# Nanobody design against a Streptomyces DUF4111 domain-containing protein

Target sequence: MPAEDVARAVVAGVPGLLGELAEDTRNVLLTLARAWVTLDTGAVVPKGAAAGWALGRLPGEHRPALAHAREVYLGEAEENWGRVGPGRVADCAAYLAGRVRELAPGSG

Starting nanobody, numbered sequentially along the chain: EVQLQASGGGLVQAGGSLRLSCAASRSLFVLKEMGWYRQAPGKQRELVASIDFFGDTDYPDSVKGRFAISRDNAENTVYLQMNSLKPEDTAVYYCNTVGFKRRSFWGQGTQVTVSS

Folding the sequences together gives this model.
Amino acid sequence: MPAEDVARAVVAGVPGLLGELAEDTRNVLLTLARAWVTLDTGAVVPKGAAAGWALGRLPGEHRPALAHAREVYLGEAEENWGRVGPGRVADCAAYLAGRVRELAPGSG
Amino acid sequence: EVQLQASGGGLVQAGGSLRLSCAASRSLFVLKEMGWYRQAPGKQRELVASIDFFGDTDYPDSVKGRFAISRDNAENTVYLQMNSLKPEDTAVYYCNTVGFKRRSFWGQGTQVTVSS
């Protein structure tokens, strides 16, 4: 399958994924990180590694939400999105979605 | 519209194998975690395999090591390889999305019958 078709399909799915953010926060953030690394590098990696890759590239204000998602996924922390805050979660998701959209063919 | 069409079931002897397939619409498939569920008579429907869009899988202990889920994102299709089948695996098998809000039609499923 051509890489452009994969990227277009992934980007088309982002709005639906974001619609699940409040109810499935960890999975949405990790999936966006995986989409980002996959479209940027062409490689598919486990959720923990994808989150690690993205954390090294995020502005500091967006790191807490993704770091929490990664820690919970790896069994290193108890899931608590109230501690992160819904505004910070939403801002992180929007930033990740933006990076994914920028990798679509024909994006400006 | 939405199509979750499972196929590949049948009658098989214990110890045997079957491969199920499920075609989904692109809107149900892209970036979604997909799963295989089964329902035996008088039992609740249970998840027996899941796979996210990028390939991470999960299984309950009852089928781990015997069942393998895979997906073909170009064809919007998910598969279940079932090996070392036991009579207790007898059920109707369904595919659907995995997540908090599953609004999709379940479809008819595909019958798997494992004889002793």

All structures and binding effects here are computed predictions, not measurements.

## CDR1 and its neighbouring loops

Trial 1 swaps Leu31Lys in CDR1, Phe53Ser and Asp56Pro in CDR2, and Phe100Gly in CDR3. The baseline, meaning the best design so far, is the starting nanobody, which has no reliable pose from which to read contacts. The predicted affinity conferred by these swaps trails that of the baseline. The variant cannot be placed reliably either, though losing three hydrophobic side chains may leave it less surface to bury.

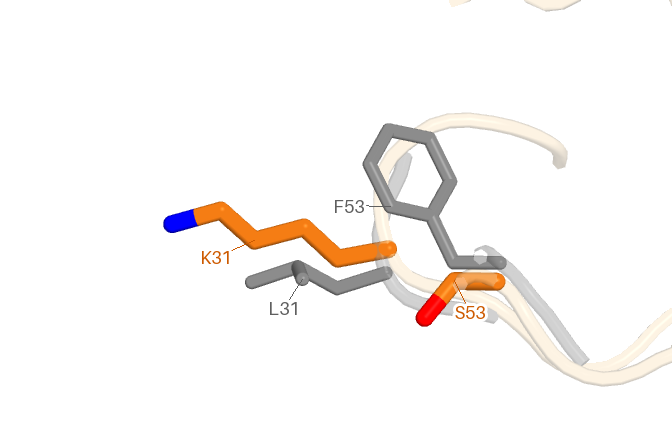
Leu31Lys and Phe53Ser, with the old binder laid onto the new pose, old side chains gray and new ones orange; target residues, blue in close-ups, are too distant to appear. These views use one predicted model apiece and draw its polar contacts as dashes; the discussion ignores those that don't recur across predictions.

Trial 2 makes four changes to the binder: Arg26Leu, Leu31His and Lys32Ser in CDR1, and Lys101Arg in CDR3. The predicted outcome for binding is a decline. Neither design settles on the target, so contacts offer no explanation.

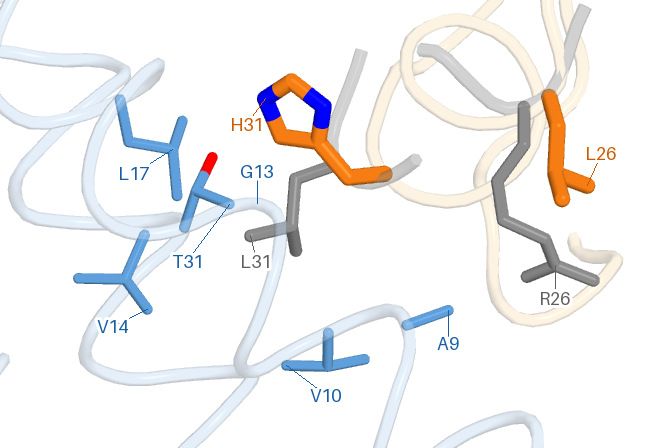
Leu31His and Arg26Leu with target Val10, Gly13, Val14 and Leu17.

In trial 3, if you make Val30Thr, Asp52Ala and Lys101Arg, one in each loop, predicted binding stays about where it is. The pose remains uncertain, and the baseline is kept.

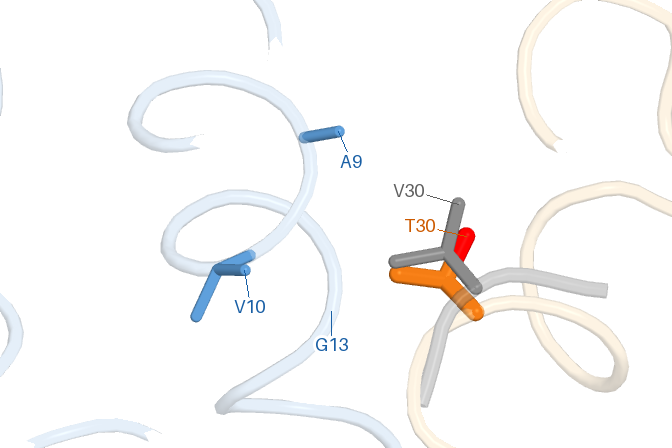
Val30Thr with target Ala9, Val10 and Gly13.

## Aromatic positions in CDR2 and CDR3

Trial 4 combines Leu31Phe, Phe53Leu, Phe54Leu and Lys101His, adding a ring to CDR1 and removing two from CDR2. Per the model, binding moves downward relative to the baseline. There is still no dependable pose to show why.

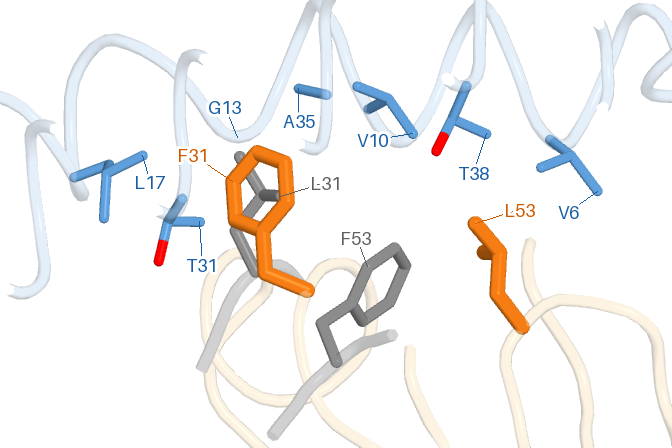
Leu31Phe and Phe53Leu with target Val6, Val10, Leu17 and Thr31.

Trial 5 pairs Lys32Leu in CDR1 with Val98Ile, Phe100Tyr and Lys101Arg in CDR3. The resulting affinity is predicted to fall short of the baseline's. The three CDR3 swaps are conservative, but without a trustworthy pose the loss cannot be pinned on the fourth.

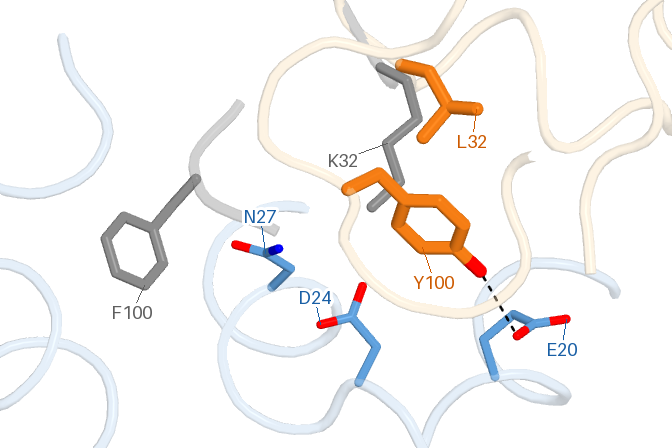
Phe100Tyr and Lys32Leu with target Glu20, Asp24 and Asn27, the old binder laid onto the new pose.

Trial 6 changes CDR1 by Val30Ala and Leu31Ile, and CDR2 by Phe54Asp and Asp56Gly. The expected result is weaker binding. Replacing a ring with a charged group may remove useful packing surface, but again no firm contacts are available to check this.

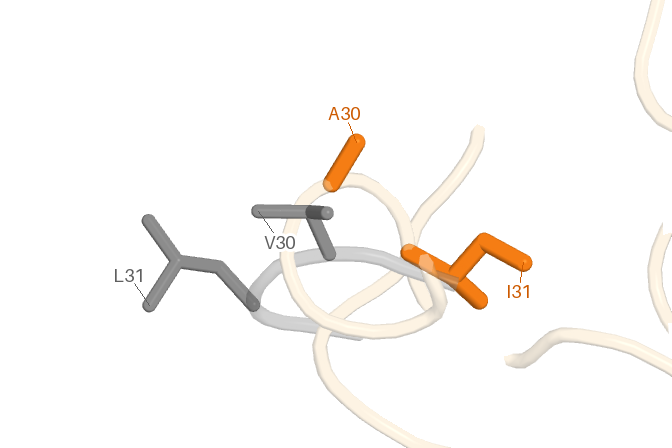
Leu31Ile and Val30Ala, with the old binder laid onto the new pose and no target residue near enough to draw.

Trial 7 acts on three hydrophobic residues whose contacts are likewise unknown. If you make Val30Asn, Phe54Trp and Phe100Ser, predicted binding goes up, and a credible pose emerges. Binder Trp54 lies against target Thr31, Arg34, Ala35 and Val44 and hydrogen-bonds to Thr38. Binder Asn30 rests on target Ala9 and hydrogen-bonds to its backbone, while binder Ser100 has no consistent partner.

Tryptophan offers a broad ring and a hydrogen-bond donor, which plausibly suits this partly polar patch, although its contribution is not isolated. All three swaps join the baseline.

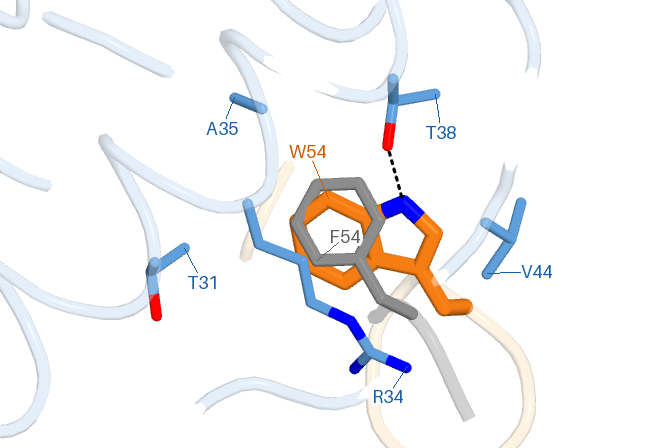
Phe54Trp with target Thr31, Arg34, Ala35, Thr38 and Val44.

## CDR1 and CDR2 against the target's helices

Trial 8 makes Lys32Arg, Phe53Thr and Asp56Asn. In the baseline, Lys32 touches target Gly16 and forms a salt bridge with Glu20, Phe53 leans on target Val10, and Asp56 pairs with target Arg34. Modelled binding moves downward, and the pose becomes uncertain. Arginine keeps the positive charge, so the smaller side chain at 53 and the lost charge at 56 are plausible causes.

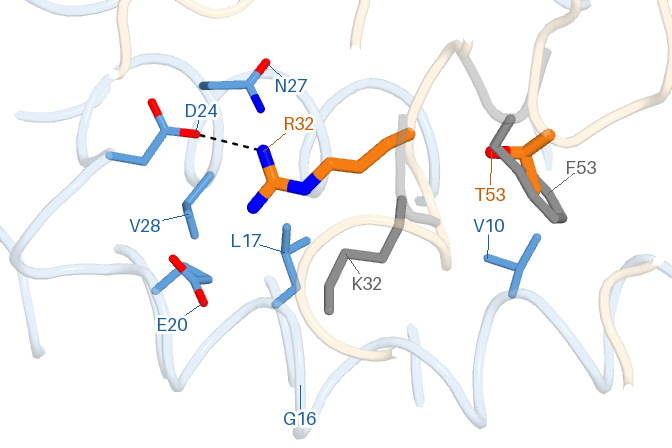
Lys32Arg and Phe53Thr with target Val10, Gly16, Glu20 and Asn27.

Trial 9 makes Leu31Ala, Trp54His and Arg102Gln. Binder Leu31 nestles among target Val10, Gly13, Val14, Leu17 and Thr31, Trp54 covers the patch around target Arg34, and Arg102 only grazes target Glu20. The predicted affinity is below the baseline's, with no reliable pose. Shrinking the two side chains that pack most widely probably leaves too little nonpolar contact.

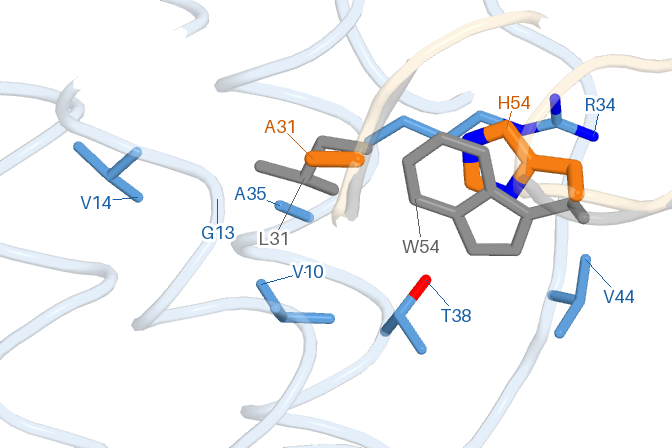
Trp54His and Leu31Ala with target Val10, Val14, Arg34 and Val44, the variant laid onto the earlier design's pose.

Trial 10 makes a single change, Leu31Tyr, to the leucine sitting between target Val10 and Leu17. The computed outcome for binding is a decline, and the pose is no longer dependable. Here the effect belongs to one swap. The hollow over target Gly13 probably fits a branched aliphatic side chain better than a long, rigid ring with a polar tip.

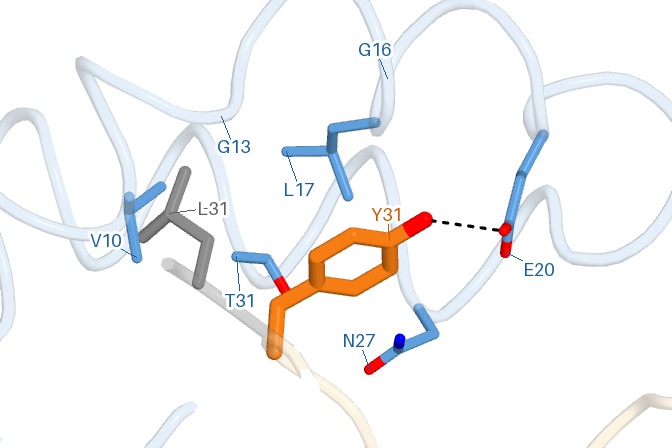
Leu31Tyr with target Val10, Gly13, Leu17 and Thr31.

Trial 11 combines Leu31Tyr with Asp52Asn, Phe53Leu and Ser100Arg. Besides Leu31's packing, these affect Asp52's salt bridge to target Arg34 and Phe53's contact with target Val10; Ser100 has no steady partner. If you make all four, predicted binding drops sharply, and the binder has no settled position. The fall is larger than with the tyrosine alone, suggesting a further cost among the other three.

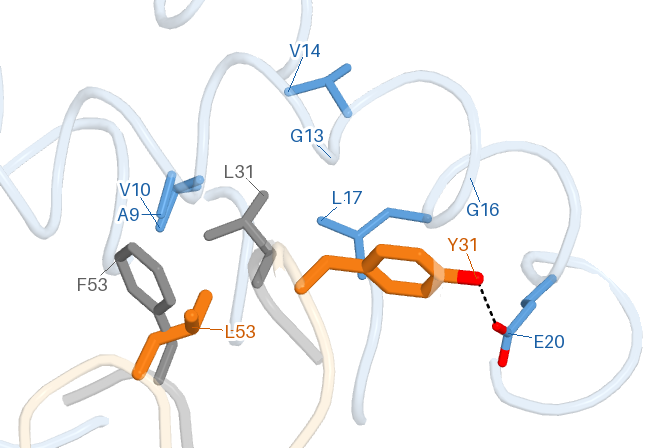
Leu31Tyr and Phe53Leu with target Val10, Gly13, Val14 and Leu17.

Trial 12 makes Lys32Val, Asp52Asn, Trp54Pro and Arg102Ala. The old residues supply salt bridges to target Glu20 and Arg34, the broad tryptophan contact, and a glancing touch on target Glu20. Per the model, binding moves far downward, leaving no credible pose. Proline removes the indole ring and constrains the backbone of CDR2, a likely cost, though three charges vanish at the same time.

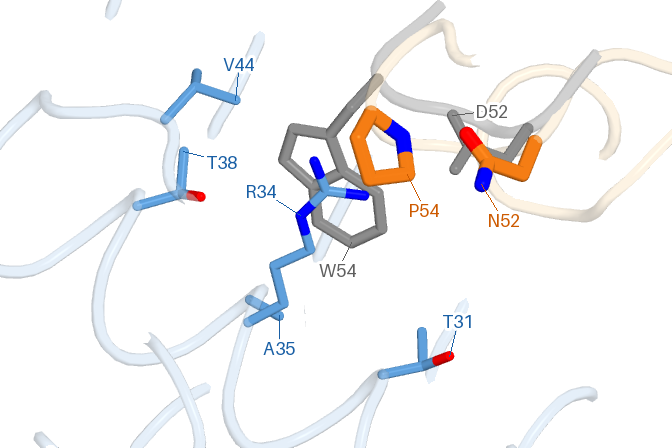
Trp54Pro and Asp52Asn with target Arg34, Thr38 and Val44, the variant laid onto the earlier design's pose.

## CDR3 and the polar contacts of CDR2

Trial 13 makes Asp52Gly, Asp58Asn, Lys101Ser and Ser104Asp. Binder Asp52 forms a salt bridge with target Arg34, and Lys101 packs and pairs with target Glu23, while Asp58 and Ser104 make no lasting contact. The predicted affinity conferred by these swaps far exceeds that of the baseline, and all four are carried forward.

The pose shifts. Binder Ser101 now sits against target Asp24, making a backbone hydrogen bond, and Gly52 only brushes target Arg34. Binder Asn58 and Asp104 still have no regular partners. Elsewhere, Asn30 moves its backbone-directed hydrogen bond from target Ala9 to Gly13, Trp54 gains target Val10, and Leu31 loses target Val14 and Thr31.

Two salt bridges disappear, so these particular charge pairs seem dispensable. Smaller residues at 52 and 101 may let the loops seat better, but no swap can be credited alone.

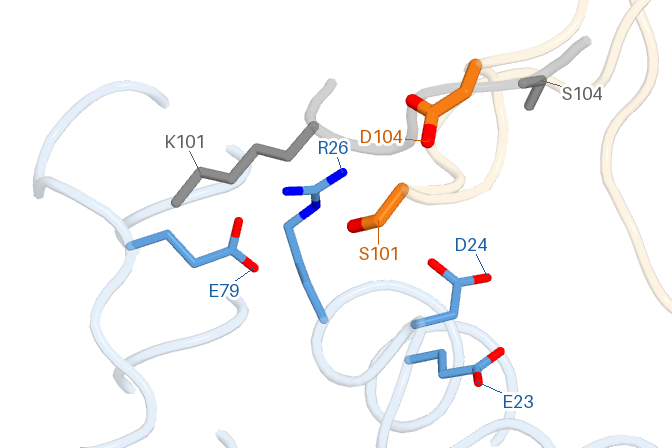
Lys101Ser and Ser104Asp with target Glu23, Asp24, Arg26 and Glu79, the old binder laid onto the new pose.

Trial 14 changes the binder by Ser27Thr, Leu31Met and Asp56Ser. Ser27 skims target Glu20, Leu31 packs against target Val10, Gly13 and Leu17, and Asp56 pairs with target Arg34 while touching Val44. The predicted outcome is a steep decline, with no firm pose. With Asp52 already gone, Asp56Ser removes the remaining acidic partner of target Arg34, and flexible methionine may also fill the leucine's site less well.

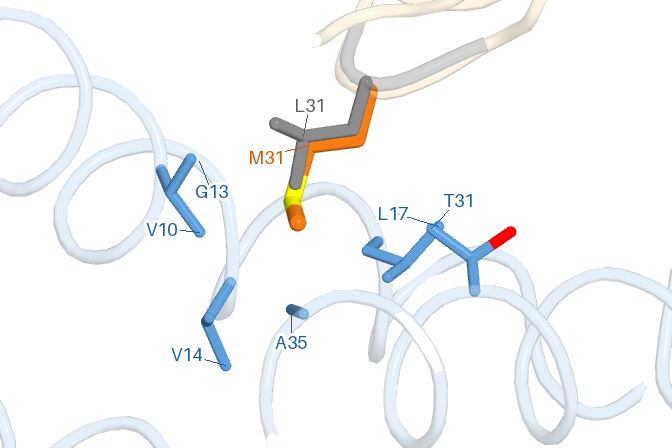
Leu31Met with target Val10, Gly13, Leu17 and Thr31.

Trial 15 concerns the same leucine and two CDR3 residues: Gly99, which makes a backbone hydrogen bond with target Arg26, and Ser100, now hydrogen-bonded to target Asp24. If you make Leu31Phe, Gly99Asn and Ser100Glu, predicted binding goes down a long way, and the pose cannot be trusted. Glutamate could repel target Asp24, while the larger residues at 31 and 99 may crowd their sites.

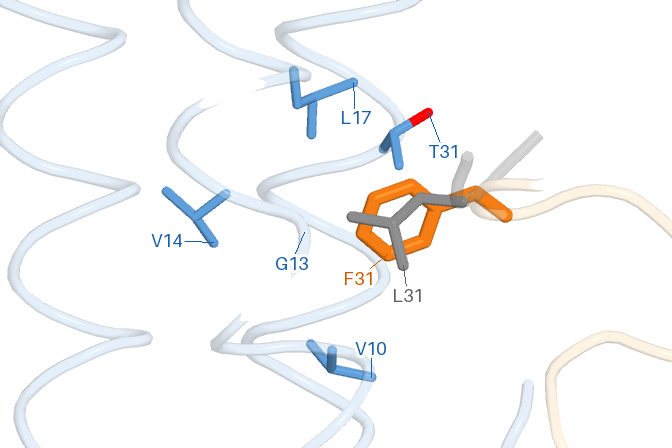
Leu31Phe with target Val10, Gly13, Val14 and Leu17.

Trial 16 makes Asp56Ile, Gly99Leu and Ser101Gly, at residues that hold target Arg34, Arg26 and Asp24 respectively. Relative to the baseline, modelled binding moves steeply downward, without a reliable pose. Isoleucine cannot form the salt bridge. Backbone hydrogen bonds depend on loop shape, which moving the glycine from 99 to 101 may disturb.

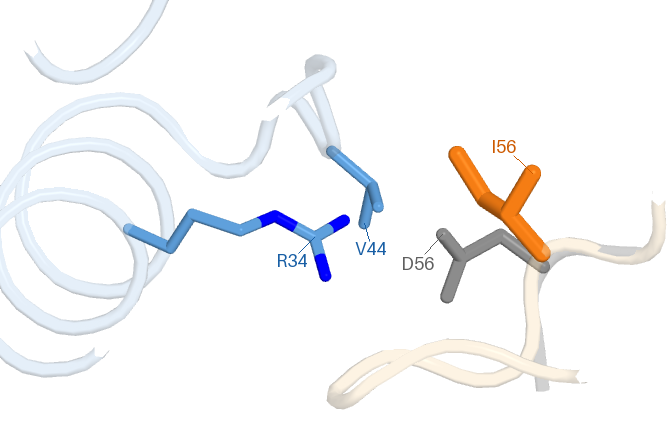
Asp56Ile with target Arg34 and Val44, the variant laid onto the earlier design's pose.

## Binder positions 31, 32, 53 and 54

Trial 17 makes only Lys32Asn, replacing a residue that forms a salt bridge with target Glu20. The affinity conferred by this swap is predicted to exceed the baseline's, and it is kept. Binder Asn32 hydrogen-bonds to target Asn27 instead. A short amide may fit here at less cost than ordering a long lysine and stripping water from its charge. The serine, leucine, arginine and valine tried here all came with other swaps, so their own effects are unknown.

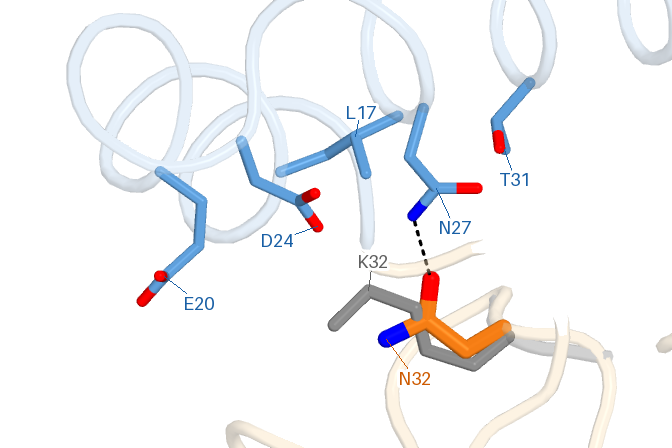
Lys32Asn with target Glu20, Asp24, Asn27 and Thr31.

Trial 18 changes the binder by Leu31Tyr, Phe53Ile and Trp54Gly. All three old residues meet target Val10; Leu31 also touches target Gly13 and Leu17, and Trp54 covers target Arg34, Ala35, Thr38 and Val44. The predicted outcome for binding is a large decline, with the pose again uncertain. Removing both CDR2 rings while repeating the unfavorable tyrosine probably dismantles the hydrophobic center of the interface.

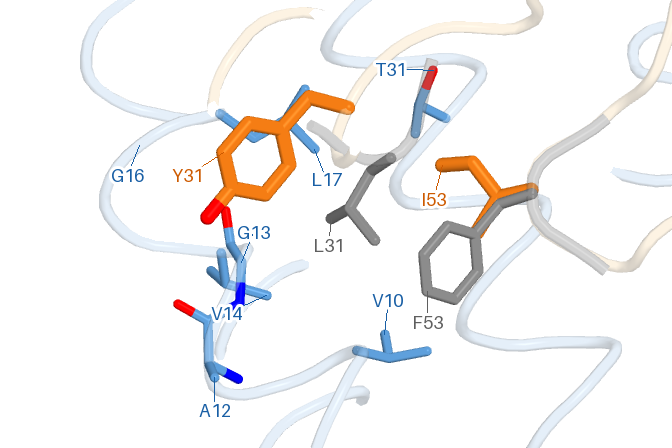
Leu31Tyr and Phe53Ile with target Val10, Gly13, Val14 and Leu17, the variant laid onto the earlier design's pose.

## What the target wants from a binder

The best design overall comes from trial 17 and carries Val30Asn, Lys32Asn, Asp52Gly, Phe54Trp, Asp58Asn, Phe100Ser, Lys101Ser and Ser104Asp. It is predicted to bind far better than the starting nanobody, with moderate confidence in the modelled interface.

Final sequence: EVQLQASGGGLVQAGGSLRLSCAASRSLFNLNEMGWYRQAPGKQRELVASIGFWGDTNYPDSVKGRFAISRDNAENTVYLQMNSLKPEDTAVYYCNTVGSSRRDFWGQGTQVTVSS

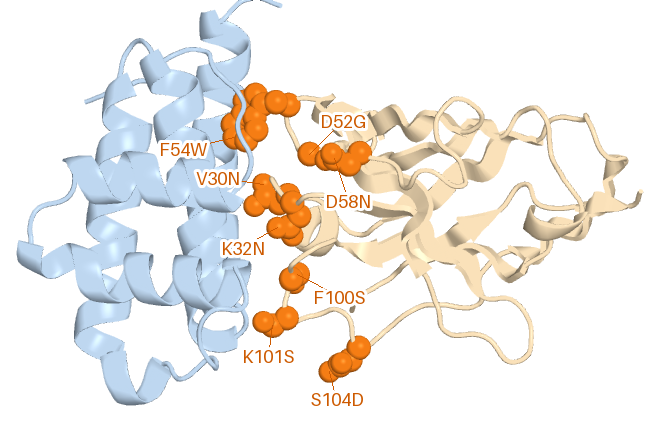
The whole final complex, with the target pale blue, the binder pale orange and side chains that differ from the start shown as orange spheres.

The predictions favor a hydrophobic cluster around target Val10. On the binder, that means leucine at 31, reaching target Gly13 and Leu17, phenylalanine at 53, and tryptophan at 54, spreading across target Arg34, Ala35, Thr38 and Val44. Beside it, they favor aspartate at 56 to pair with target Arg34, and asparagines at 30 and 32 to hydrogen-bond with the target's Gly13 backbone and Asn27.

In CDR3, they favor small residues, with Gly99 meeting target Arg26 and Ser100 and Ser101 meeting target Asp24. Binder Arg102 completes this edge with salt bridges to target Glu20 and Glu23.

The predictions argue against replacing binder Leu31, removing the rings at 53 and 54, neutralizing Asp56 or enlarging Gly99. Only Leu31Tyr is tested alone among these, so the other warnings rest on combined swaps. A salt bridge is not worth keeping for its own sake, since predicted binding improves in the trials that give up those at binder positions 32, 52 and 101.